Student: What is the target, and where does the binder sit?

Tutor: It is a histidine phosphatase family protein from Streptosporangiales. A helical minibinder of 65 residues covers a site made largely of loops and rich in arginine and histidine. The structures and binding outcomes here are all computed, and none is measured.

Student: The target's sequence is: MTPDRAGTGHGRRLLVLRHAKAESGLGLADVERPLAKRGKKDASAAGRWLRAAGMPIGLVVCSPALRARQTWAAAAAELAESGAGGDVPVRYDDRLYRNTVESLGEVVRETDDEVDSLLLVGHNPSVQQLVATLIADADPVEGFPTCALALVEFTEPWAALAEDAGRLAQFWTPSHGQRGSVSSPAVPRDR

The starting binder, our first reference, is: SREELEKELELLLGQLMEAANDYMEVYQEGKGKKFSEEDIGFLKSYAQRQEELIAEIKEVIKALQ

Predicted complex (target, then binder):
């Protein structure tokens, strides 16, 4: 059964999260590089923003890289206060770590239609490129820094994901100076 | 096997793209201002990581031949 509520606020939601800032980690395998302290703080802020938005997440697909897993863990801890993030299914998928738009597209198109909201936790440049490919707007936000979070809304089934099929409904970034989530992501004076 | 080498190459290329992206972001945020010692450390580390990744990519490419 597929909830098909095109353009009415009941459509499909793709949340794209770039992992938060990681340590340089020289001497570690890349997959083992952990979040830096700033990254942990930013990931928690992303979780607080998700909680404030009140948006349930039906499935998380996360890169197996430690920095991505820690980003989700920190965000999920904040979501647990609302009951929204505590029991969300999480799948770890190498295709996010492969870091190509094509690999991300495969993951999105395979998503079960019972999932209304999908969260990807991945890496640049592929997550930035995915968002740019999916939205019709010519001028997205000013970049896709670590821990940036984009919400793309579209009305098609996941399997029908296509270029320009979606709208960028929300875009959130942390401040490197501890701005955290923007309290009014729908306010037109964003910068 | 060839399939395993192609998979490894794709992963290494993805890691290289990320390291270059991270380097550029630290640079762009600090240019025109004063780079902190922490930022300089990140720039050096990301440059070294790219060098290491390129060396690994070359080895995989040789094995593909």
């Amino acid at each position: 059964m597929t909830p098909d509520r095109a353009g009415t606020g009941h459509g499909r939601r793709l949340l794209v999260l770039r992992h938060a800032k990681a340590e340089s980690g020289l001497g570690l395998a890349d997959v083992e590089r952990p979040l830096a302290k700033r990254g942990k703080k930013d990931a928690s802020a992303a979780g607080r923003w998700l909680r404030a938005a009140g948006m349930p997440i039906g499935l998380v697909v996360c890169s197996p890289a430690l920095r991505a897993r820690q980003t989700w863990a920190a965000a999920a801890a904040e979501l647990a206060e609302s009951g929204a993030g505590g029991d969300v299914p999480v799948r770890y998928d190498d295709r996010l770590y492969r870091n190509t738009v094509e690999s991300l597209g495969e993951v999105v198109r395979e998503t079960d239609d019972e999932v209304d909201s999908l969260l990807l936790v991945g890496h640049n440049p592929s997550v930035q490129q995915l968002v740019a490919t999916l939205i019709a707007d010519a001028d997205p936000v000013e970049g896709f820094p670590t821990c940036a979070l984009a919400l793309v809304e579209f009305t098609e089934p996941w399997a029908a994901l296509a270029e320009d099929a979606g709208r960028l409904a929300q875009f959130w970034t942390p401040s490197h100076g501890q701005r955290g989530s923007v309290s009014s992501p729908a306010v037109p004076r964003d910068r | 096997s060839r399939e395993e080498l192609e998979k490894e190459l794709e992963l290494l290329l993805g890691q290289l793209m990320e390291a270059a992206n991270d380097y550029m972001e630290v640079y762009q945020e600090g240019k025109g201002k004063k780079f902190s010692e922490e930022d300089i450390g990140f720039l050096k580390s990301y440059a070294q990581r790219q060098e290491e990744l390129i060396a690994e990519i070359k080895e995989v490419i040789k094995a593909l031949q």

What does Ala19Val do in the binder's first helix?

Tutor: Ala19 has no steady contact with the target, and the mutation is predicted to be neutral. Valine only grazes target Arg33. Salt bridges to target Arg38 appear while contacts with target Arg98 and Asn99 fade, perhaps an even trade.

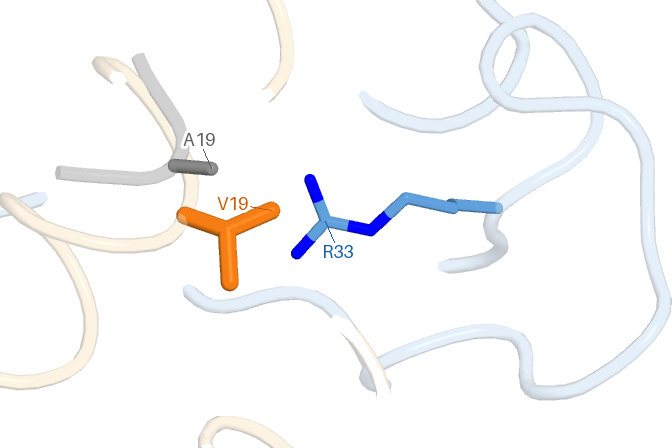
Ala19Val beside target Arg33, with the old side chain gray, the new one orange and target residues blue. These views use one predicted model apiece and draw its polar contacts as dashes; the text follows the consensus of the predictions, so the two can differ.

Student: And Gln15Gly, in the same helix?

Tutor: Gln15 rests against target Tyr97. The calculation strongly disfavors this variant and finds no reliable pose. Glycine removes the side chain and tends to loosen helices, and either effect could be responsible.

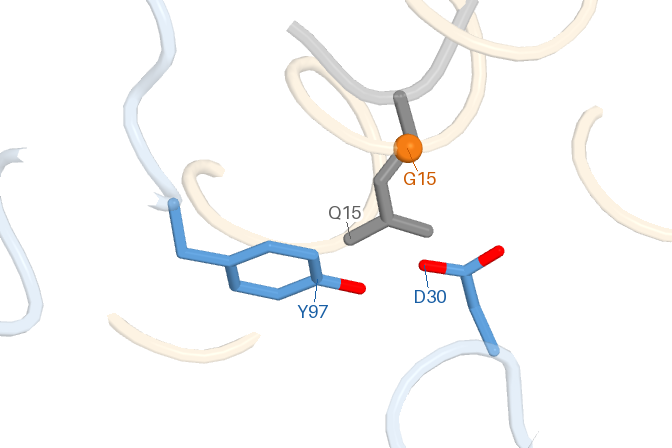
Gln15Gly with target Asp30 and Tyr97.

Student: What about Asn21Ser?

Tutor: Asn21 lies against target Asn124, and serine is predicted to be tolerated. It brushes target Arg18 and Asn124, while binder Glu25 gains contacts with target Pro145 and Thr146. Some packing on target Arg98 goes. The amide appears dispensable.

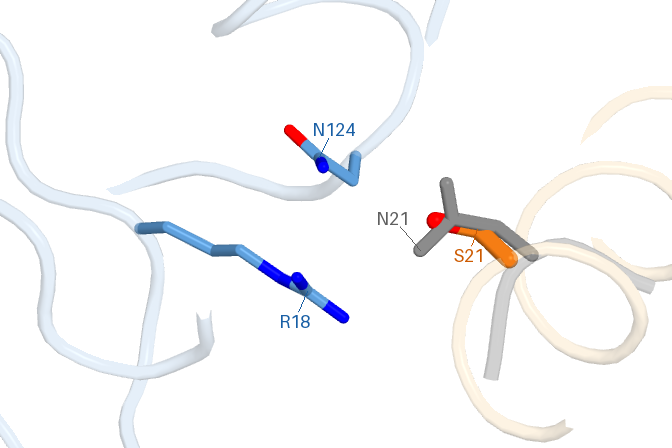
Asn21Ser with target Arg18 and Asn124.

Student: How does Lys7Asn + Glu10Ile + Glu25Gln + Arg49Asn fare?

Tutor: Lys7 sits near the like charge of target Arg98, with which Glu10 packs and forms a salt bridge. Glu25 pairs with target Arg18. Arg49, in the second helix, bonds to the target's Gly25 backbone and pairs with its Asp30, close to its Arg33.

Together the mutations are predicted to be neutral. Asn7 loses contact, Ile10 still packs on target Arg98, Gln25 hydrogen-bonds to target Arg18 and Thr146, and Asn49 bonds to the target's Ser24 backbone. New hydrogen bonds may offset the lost salt bridges.

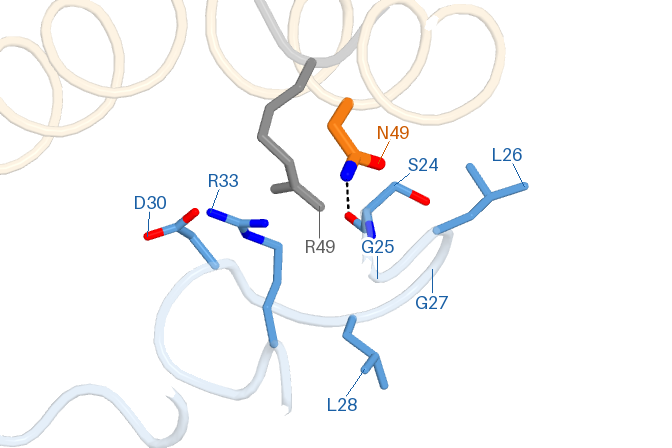
Arg49Asn with the target's Ser24 to Leu28 loop, Asp30 and Arg33.

Student: And Ser45Asn?

Tutor: Ser45, in the second helix, touches target Leu26. By the model, the variant is about as likely to bind as the reference. Asparagine hydrogen-bonds to target Ser24, while binder Phe42 loses its packing there. Either small polar residue seems to suit this loop.

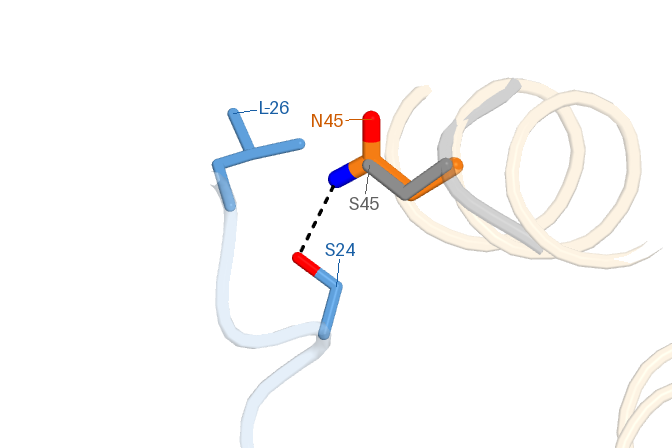
Ser45Asn with target Ser24 and Leu26.

Student: What does Glu25Gln do alone?

Tutor: Glu25 has that salt bridge to target Arg18, and the swap is predicted to be tolerated. Glutamine hydrogen-bonds to target Arg18 and Thr146 and packs against Pro145, while binder Glu29 picks up target Arg38. Hydrogen bonding can apparently stand in for charge here.

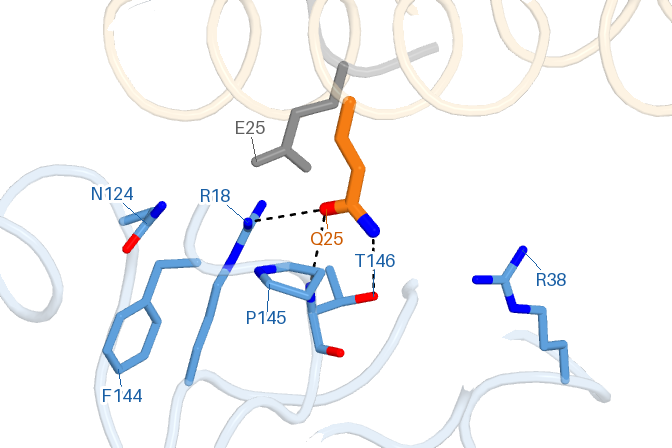
Glu25Gln with target Arg18, Arg38, Pro145 and Thr146.

Student: What about Glu18Arg?

Tutor: Glu18, in the first helix, hydrogen-bonds to target His19 and His123 and pairs with Arg67, though the target's Asp30 is also near. Arginine is predicted to be severely damaging, and no dependable pose emerges. A long, positive side chain probably crowds the pocket and repels target Arg67.

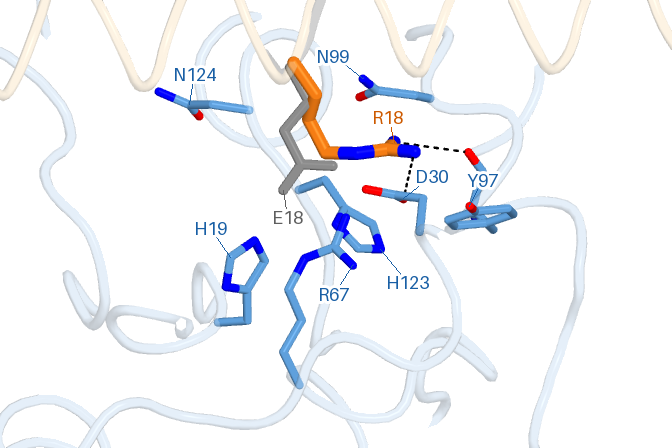
Glu18Arg with target His19, Asp30, Arg67 and His123.

Student: And Glu10Tyr?

Tutor: Glu10 packs and pairs with target Arg98. This mutation is predicted to impair binding greatly. Tyrosine finds no steady partner, and binder Leu11 and Gln15 lose target Tyr97. Since isoleucine is tolerated here in a combined variant, the bulky ring is a likelier cause than the lost charge.

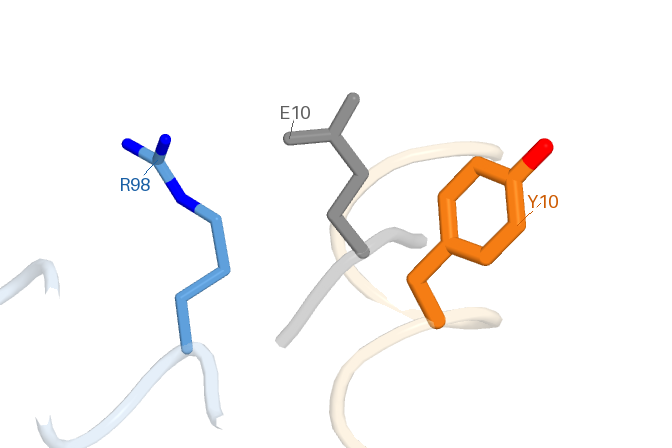
Glu10Tyr with target Arg98.

Student: How about Glu10Asp + Asp22Asn + Glu29Lys + Gln48Tyr?

Tutor: Besides Glu10's link to target Arg98, Asp22 pairs with target Arg18, Glu29 has no steady partner, and Gln48 skims target Leu26. The set is predicted to be highly deleterious, leaving no trustworthy pose. Losing negative charge opposite so many arginines may matter, but no mutation can be singled out.

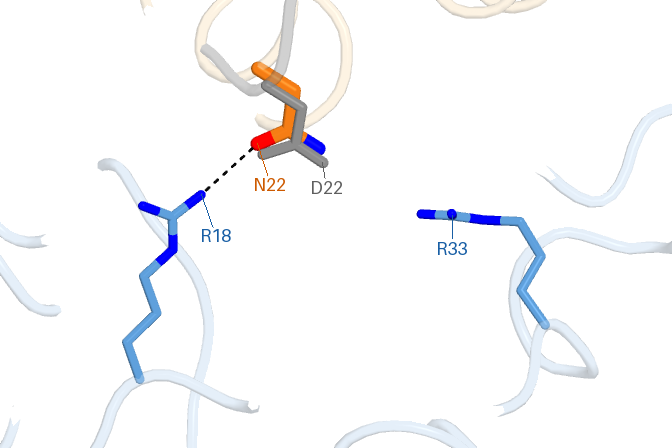
Asp22Asn with target Arg18 and Arg33.

Student: What happens with Glu18Gln?

Tutor: Glu18 engages target His19, Arg67 and His123. With glutamine the binder is less likely to bind, by the model. The amide only brushes target Arg18, Asn99, His123 and Asn124, and the salt bridge is gone. The two residues are similar in size, so the pocket seems to want negative charge.

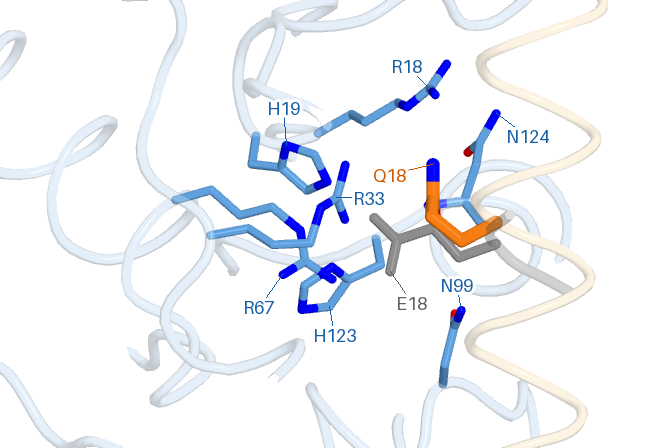
Glu18Gln with target His19, Arg67, His123 and Asn124.

Student: And Met17Ala + Glu18Asp + Asn21Ser + Gln50Met?

Tutor: Met17 lies on target Pro125, Glu18 occupies the histidine pocket, Asn21 meets target Asn124, and Gln50 has no steady contact. The combination is predicted to be beneficial and becomes the reference.

Ala17 and Ser21 keep their predecessors' partners, Asp18 holds target Arg67 and His123, and Met50 stays clear. Asp18 also avoids the close approach to target Asp30. Binder Gln15 gains a hydrogen bond to target Tyr97, and Glu25 one to Thr146, though Arg49 loses its salt bridge. Shorter side chains may seat the helix better, but the credit belongs to the group.

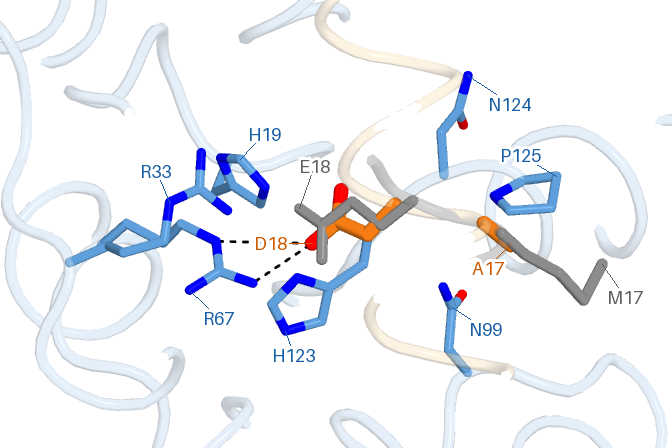
Glu18Asp and Met17Ala with target His19, Arg67, His123 and Pro125.

Student: On that reference, what does Ser45Ile + Tyr46Asn + Arg49Lys + Glu52Gln do?

Tutor: In this second helix, Ser45 now bonds to target Ser24, and Tyr46 to target Arg33 and the Ala22 backbone. Arg49 bonds to the backbone of target Ser24, Gly25 and Leu28, while Glu52 grazes target Leu26.

The calculation heavily disfavors the variant. The pose shifts: Ile45 merely packs on target Ser24, Asn46 and Gln52 lose contact, and Lys49 is left near the like charge of target Arg33. Losing the hydrogen bonds to this loop all at once is a plausible cause.

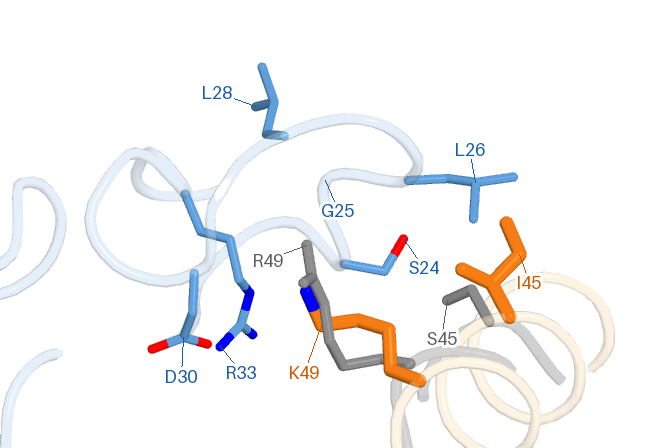
Arg49Lys and Ser45Ile with target Ser24, Gly25, Leu28 and Arg33.

Student: What about Lys34Gly?

Tutor: Lys34 sits in the loop between the binder's helices, without steady target contact. The mutation is predicted to improve binding, so it is carried into a new reference. Glycine makes no contact either, so contacts do not explain the gain. It might ease the turn.

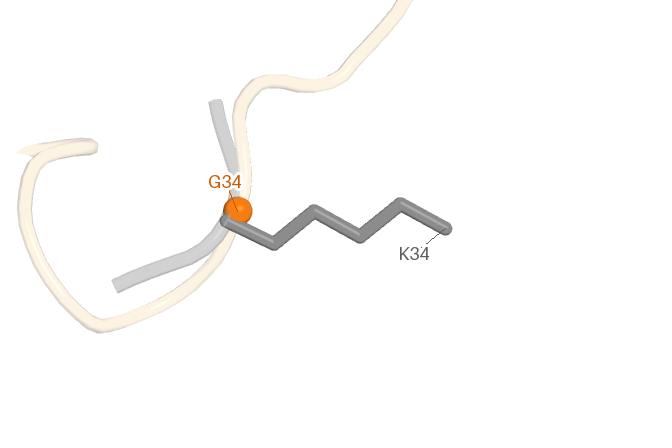
Lys34Gly, with no target residue near enough to be drawn.

Student: And Phe42His?

Tutor: Phe42, in the second helix, lies across target Lys21, Glu23 and Ala36. Histidine is predicted to be very damaging. It keeps just a faint touch on target Lys21, suggesting that a smaller, polar ring covers this patch poorly.

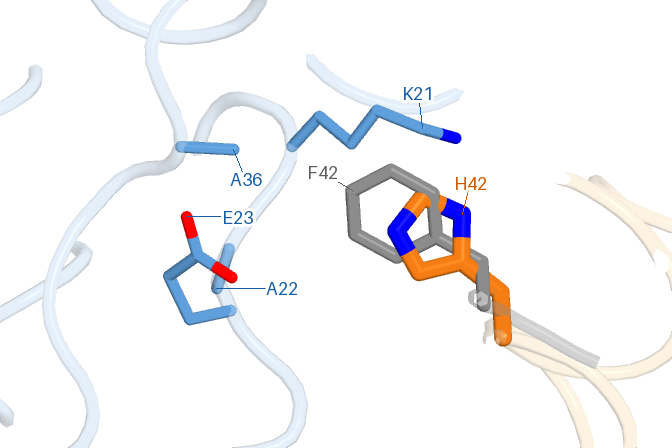
Phe42His with target Lys21, Glu23 and Ala36.

Student: How does Phe42Gly compare?

Tutor: It removes the same ring from that patch and is predicted to be deleterious, though less so than histidine. Glycine makes no steady contact, and hydrogen bonds from binder Asp18 to target His19 and from Ser45 to target Ser24 disappear. Both variants point to lost hydrophobic packing, but the contacts leave histidine's larger penalty unexplained.

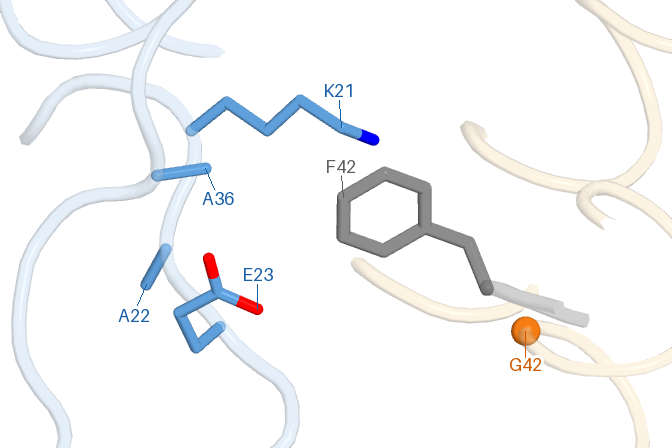
Phe42Gly with target Lys21, Glu23 and Ala36.

Student: What about Leu11Ile + Asp22Ala + Glu29Asn + Arg49Glu?

Tutor: Leu11 packs on target Tyr97, Asp22 pairs with target Arg18 and Arg33, Glu29 pairs with target Arg38, and Arg49 holds the target's loop backbone. This variant is far less likely to bind, by the model, and has no reliable pose. It removes the acids at 22 and 29 and puts one at 49, which cannot donate arginine's hydrogen bonds. Any of the mutations could contribute.

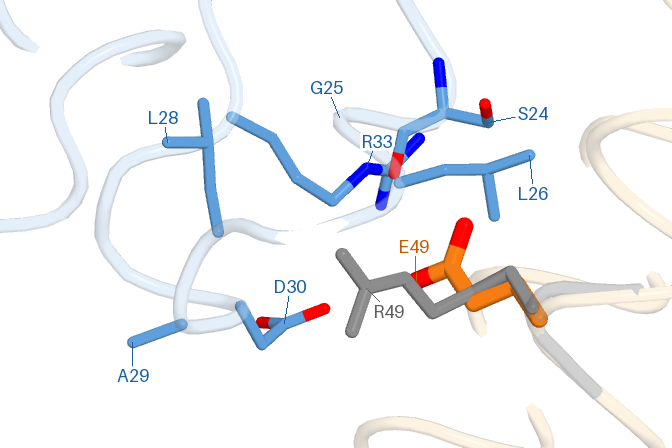
Arg49Glu, laid onto the reference's pose, with target Ser24, Gly25, Leu28 and Asp30.

Student: Which design is best overall?

Tutor: The one carrying Met17Ala + Glu18Asp + Asn21Ser + Lys34Gly + Gln50Met. The calculation favors it greatly over the start, and its predicted interface is confident.

Its sequence is: SREELEKELELLLGQLADAASDYMEVYQEGKGKGFSEEDIGFLKSYAQRMEELIAEIKEVIKALQ

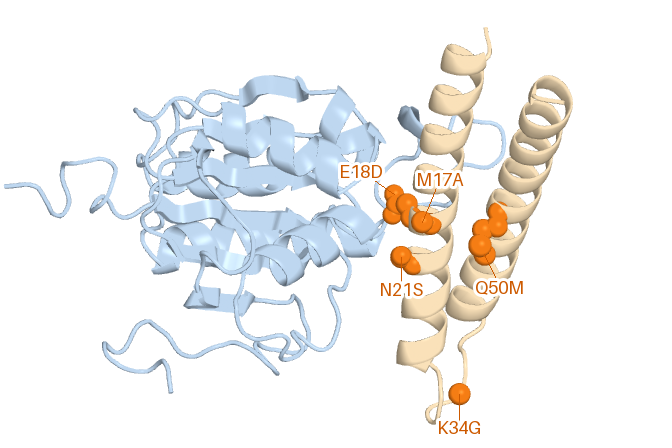
The final complex, with the target pale blue, the binder pale orange and side chains that differ from the start as orange spheres.

Student: So what does this target want from a binder?

Tutor: On the first helix, the predictions favor an acid at binder position 18, facing target His19, Arg67 and His123. The best design has aspartate there, with small neighbors at 17 and 21. Leu11 and Gln15 cover target Tyr97. Asp22, Glu25 and Glu29 meet the target's arginines, although 25 also accepts glutamine, and 22 and 29 change only in combinations.

On the second helix, they favor phenylalanine at 42 and a small polar residue at 45, with Tyr46 and Arg49 hydrogen-bonding to the target's loop backbone. Asparagine at 49 is tolerated in one combination. Glycine is favored at 34, between the helices.

The predictions argue against a neutral amide or positive charge at 18, glycine at 15, tyrosine at 10, histidine or glycine at 42, and stripping several salt bridges or loop hydrogen bonds without replacing them.